# Recognition of an NlpC/P60 domain by a minibinder

The target was an NlpC/P60 domain-containing protein.

Target sequence: MLNSLKKEDRERLAREEAARESKILNESKKYAQSYKGDNTRGSIALKYALAQVGDVYVWAAAGPTRWDCSGLTMRSFQKAGVSLPHSSRIQVKYRKNIPASSLKPGDLLFFGKPISHVSIYMGGGKMVQAPRPGKRVEVVKFVKMFGKKPFVGARRLQ

Starting minibinder sequence: MPEDLPPEVRRLVSRLRRRLGRAMRRYLEEYIREGRSPEVAKRLIRELAEEAHDFVEELDEELYEAGLAEYGDFIRAQGKALLGEFERLLQ

All structures and effects on binding described here came from computation rather than experiment.

## The rim near target R10

The first design made the replacements E34R, in the binder's first helix, and S37R, in the following loop. Neither original residue had a steady contact with the target. The pair was predicted to stabilize the complex, and this design became the reference, the best so far and the basis for further changes and comparisons.

Binder R34 still made no lasting contact, and R37 lay near the like-charged target R10, but binder E39 gained a salt bridge to R10. The benefit may therefore have been indirect, and neither replacement could be credited alone.

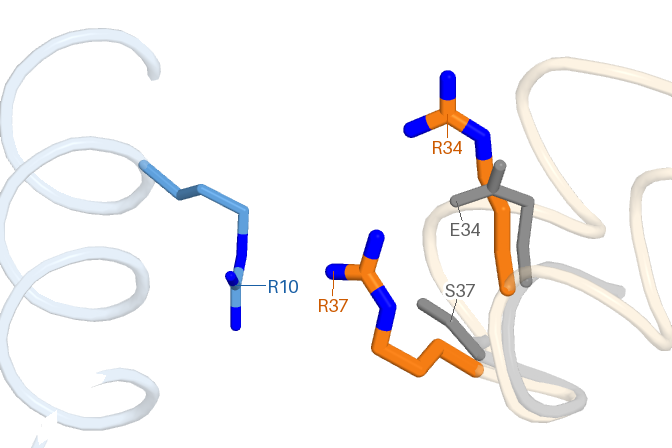
S37R and E34R with target R10, showing old side chains in gray, new ones in orange and target residues in blue. The close-ups each come from a single predicted structure, whose polar contacts are dashed; the text counts only contacts that most of the models share.

## The R89–K93 helix and the W59 loop

The next design combined E61D and R76T. Binder E61, on helix 2, had formed salt bridges with target R89 and K93. Binder R76, on helix 3, had rested against target A60 and H86 and hydrogen-bonded to the H86 backbone. The predicted result was a strongly destabilized complex, with no reliable placement of the binder. Both new side chains were shorter and may have fallen short of their partners, although aspartate preserved the charge.

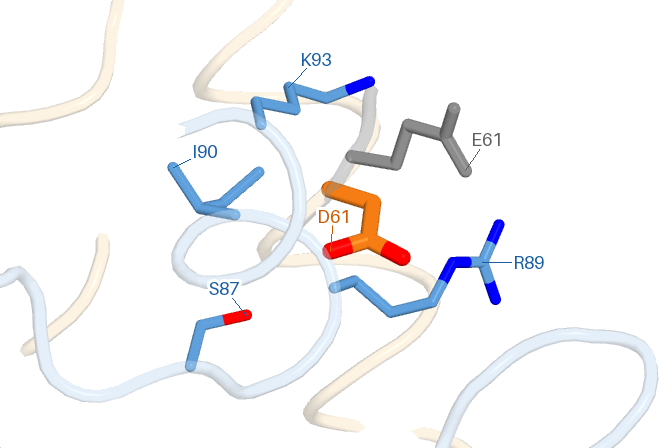
E61D, superimposed on the earlier design's pose, with target S87, R89, I90 and K93.

A52V changed a helix 2 alanine that lay against target W59. This replacement alone was predicted to destabilize the complex severely. No dependable bound structure emerged, but a plausible cause was crowding of the tryptophan by the branched valine, which also favors helices less than alanine does.

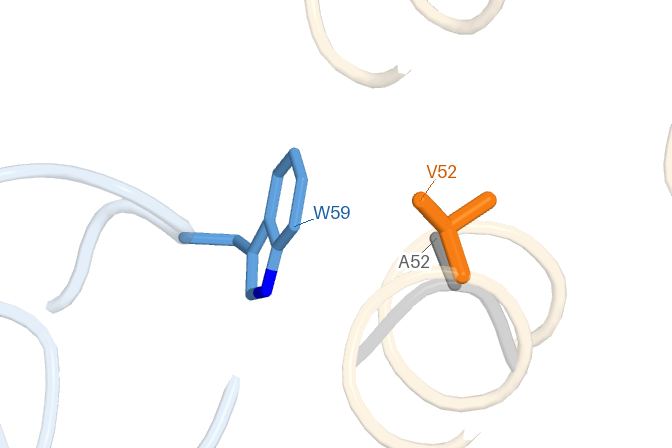
A52V beside target W59.

## Helix 2, from target P133 to I90

R46E and E58P were tried together on helix 2, where R46 had packed against target P133 and G134 and E58 had only grazed target R89. The design was predicted to destabilize the complex. Binder E46 kept the old packing and P58 met target P114, but neighboring binder E57 lost its hydrogen bonds to target S87 and the R89 backbone. Proline lacks the amide hydrogen that supports a helix, so local distortion may have outweighed the packing gained elsewhere. The charge reversal at position 46 could also have contributed.

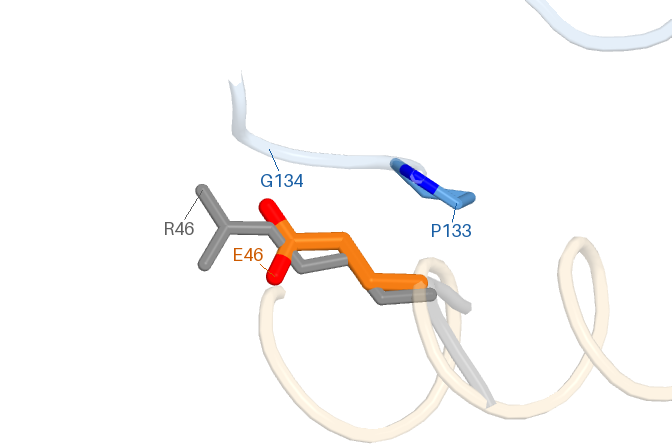
R46E with target P133 and G134.

Another design paired A49F with Y64F. Binder A49 had brushed target W59 and P133, while Y64 had leaned on target I90 and K93. The computed complex was less stable than the reference.

Binder F49 packed against target Y57, W59 and P133, but F64 retained only I90. Binder R46 shifted from target P133 toward the like-charged R132, and binder E39 lost its salt bridge. These changes may have cost more than the added aromatic contact returned.

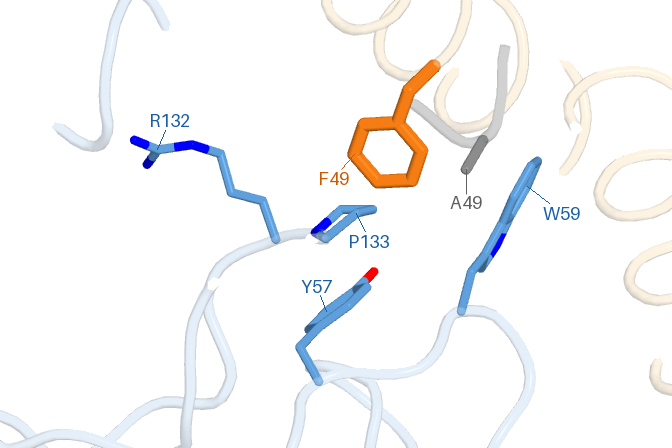
A49F among target Y57, W59, R132 and P133.

Y64F was then combined with K80E, altering both the tyrosine beside target I90 and K93 and a helix 3 lysine that lay across target W59 and A60. Strong destabilization was predicted, and the binder's position became uncertain. A short, charged glutamate was probably a poor substitute for lysine's long hydrocarbon stem on this nonpolar patch, though its effect was not separated from that of Y64F.

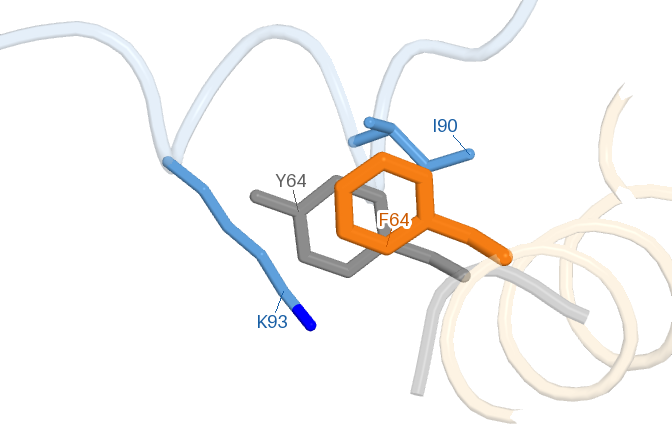
Y64F with target I90 and K93.

E50D and Y64R came next. Binder E50 had formed a salt bridge with target R132 and touched P133, while binder Y64 had covered target I90 and K93. Together they were predicted to destabilize the complex greatly, leaving no trustworthy model of the contacts. Arginine may have been repelled by target R89 and K93, and aspartate may have fitted the helix poorly.

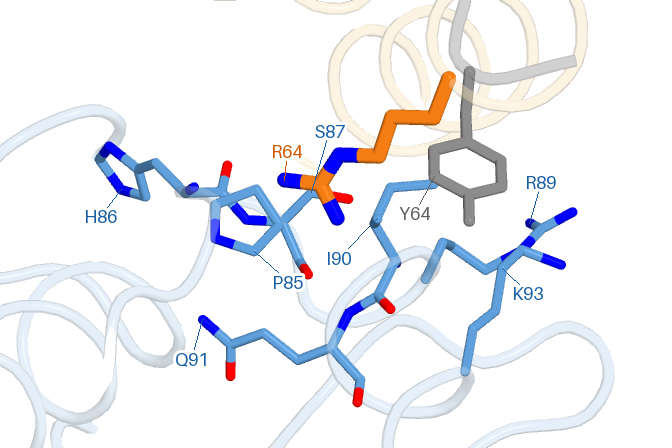
Y64R, overlaid on the earlier design's pose, with target residues including R89, I90 and K93.

A49Y and E50Q replaced the alanine that skimmed target W59 and P133 and the glutamate paired with target R132. Predicted stability was essentially unchanged, and the reference was kept.

Binder Y49 packed against W59 and P133 and made a backbone hydrogen bond with W59. Binder Q50 lacked the salt bridge and only grazed target K149, while binder R46 and H53 lost some packing. Gains and losses may have cancelled, which suggested that the bridge to R132 was dispensable in this setting.

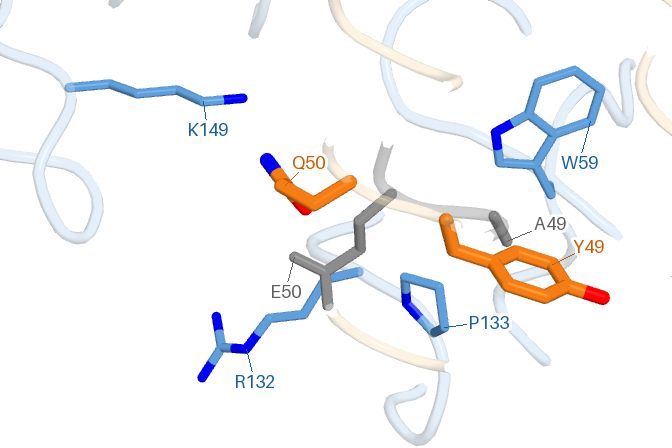
A49Y and E50Q with target W59, R132, P133 and K149.

## Salt bridges and the surface of target W59

V56I and E61N changed a helix 2 valine resting on target W59 and the glutamate that bridged target R89 and K93. The prediction was a far less stable complex without a well-defined binding arrangement. Isoleucine may have crowded the tryptophan. Asparagine removed the charge at position 61 and, like the earlier aspartate, shortened its reach, but neither had been tested alone.

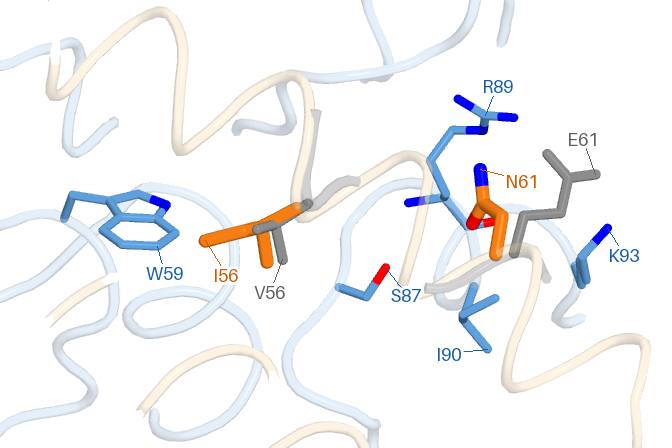
E61N and V56I, placed on the earlier design's pose, with target W59, S87, R89, I90 and K93.

E39R reversed the charge of the helix 2 residue that formed a salt bridge with target R10. It was predicted to destabilize the complex. The new arginine found no steady partner on the target, probably because it repelled the residue that glutamate had attracted.

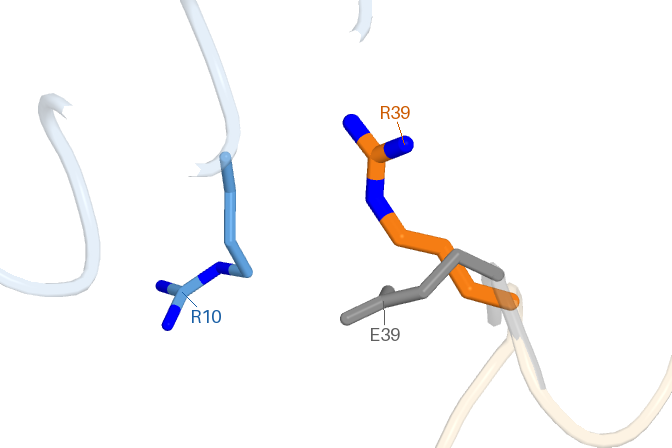
E39R with target R10.

K80M replaced the helix 3 lysine lying over target W59 and A60. The modelled complex was stabilized, and this design became the reference, adding M80 to R34 and R37. Methionine touched the same target residues. Its flexible, uncharged chain probably preserved the packing without the cost of partly burying a charge, a reading consistent with the earlier design containing K80E.

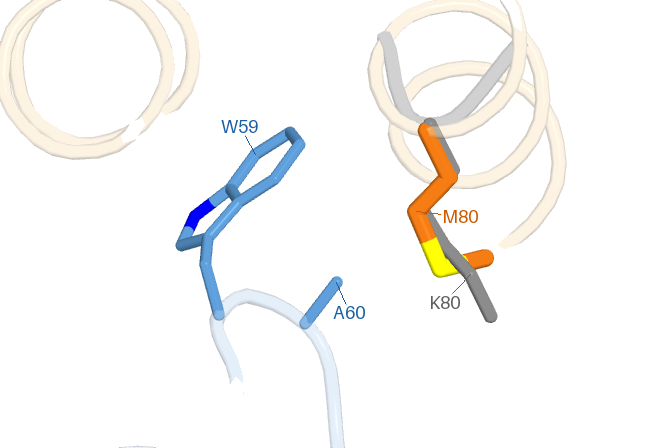
K80M against target W59 and A60.

## The polar site around target S88 and S116

E57M altered a helix 2 glutamate that hydrogen-bonded to target S87 and S88 and to the backbone of S88 and R89, while also packing against S116. A large predicted destabilization followed, and the binder could not be placed with confidence. Methionine offered similar length but no carboxylate, so the loss of those hydrogen bonds was the likely cause.

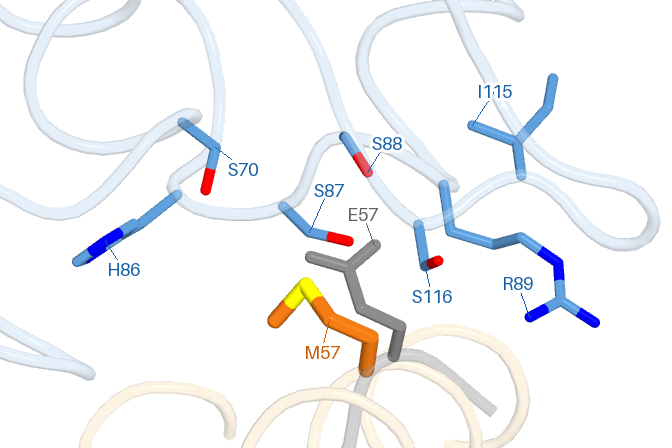
E57M, superimposed on the earlier design's pose, with target residues including S87, S88, R89 and S116.

R46Y and D54E were combined on helix 2. Binder R46 had lain against target P133 and G134, and binder D54 had made a hydrogen bond to target S116 and a salt bridge to K149. These replacements were predicted to stabilize the complex, and both entered the reference.

Y46 and E54 kept the same partners, and binder E39 lost its bridge to target R10, so the contacts did not explain the gain. An aromatic ring may have suited the proline surface, or the longer acid may have reached its partners more comfortably.

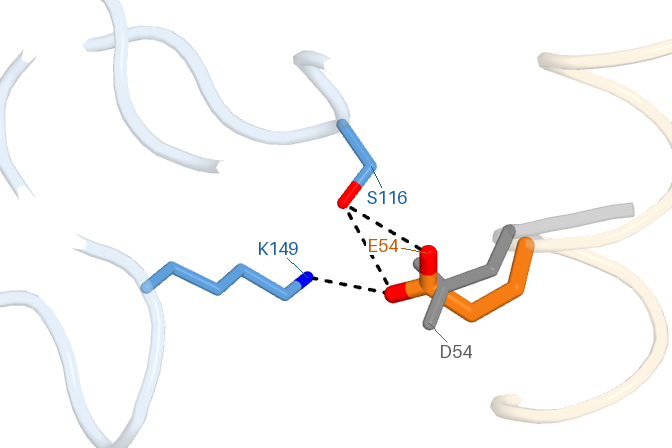
D54E with target S116 and K149.

E57L and G79D changed the glutamate bonded to target S88 and the R89 backbone, along with a helix 3 glycine in slight contact with target W59. The complex was predicted to be heavily destabilized, and its geometry remained unresolved. Leucine's side chain could not accept hydrogen bonds, and aspartate may have added an unfavorable charge beside the tryptophan.

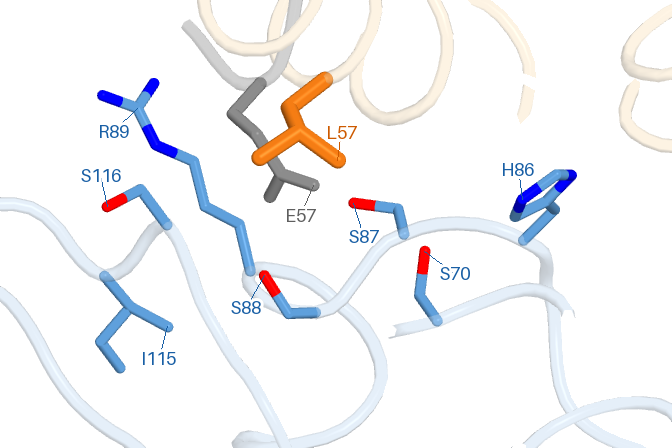
E57L with target residues including S87, S88, R89 and S116.

E54R and E57F replaced the binder acids that engaged target S116 and K149, and target S88 and R89, respectively. This design was predicted to destabilize the complex sharply and gave no credible bound arrangement. Arginine may have repelled K149, while phenylalanine, like methionine and leucine, presumably left the polar site unsatisfied.

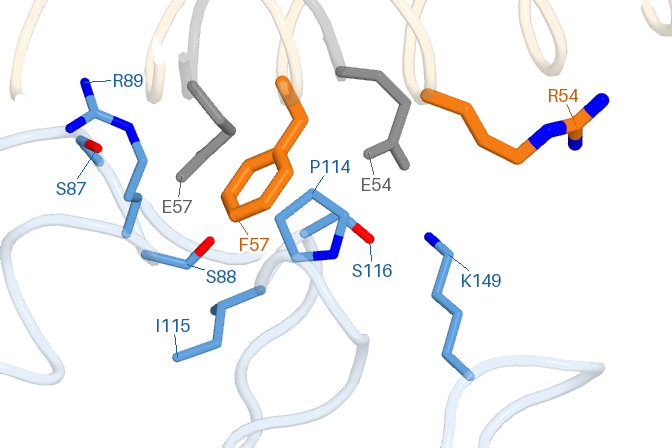
E57F and E54R, overlaid on the earlier design's pose, with target residues including S88, R89, S116 and K149.

## The interface as a whole

The best design carried E34R, S37R, R46Y, D54E and K80M. Its modelled interface was well defined, and its complex was predicted to be far more stable than the starting one.

Final sequence: MPEDLPPEVRRLVSRLRRRLGRAMRRYLEEYIRRGRRPEVAKRLIYELAEEAHEFVEELDEELYEAGLAEYGDFIRAQGMALLGEFERLLQ

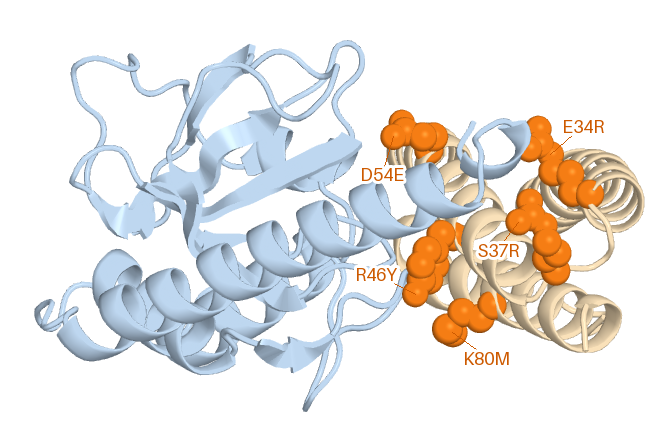
The final complex, with the target in pale blue, the binder in pale orange and side chains that differ from the start as orange spheres.

The predictions favored a binder with an acidic face on helix 2. Glutamate at position 57 had the clearest support, bonding to target S88 and the adjacent backbone. Binder E61 reached target R89 and K93, and E54 reached K149, while E50's bridge to target R132 appeared more negotiable. Binder H53, D60 and R76 supplied further hydrogen bonds, though none was varied alone.

Around target W59, the predictions favored close nonpolar packing from a small A52, together with V56, M80 and L83. Binder tyrosines at 46 and 64 covered target P133 and I90, without either being shown to be necessary. The changes to avoid were a hydrophobic residue at 57, branching at 52 and a positive charge at 39. Paired replacements argued more tentatively against proline at 58, shorter side chains at 61 and 76, arginine at 54 or 64, and acids next to target W59.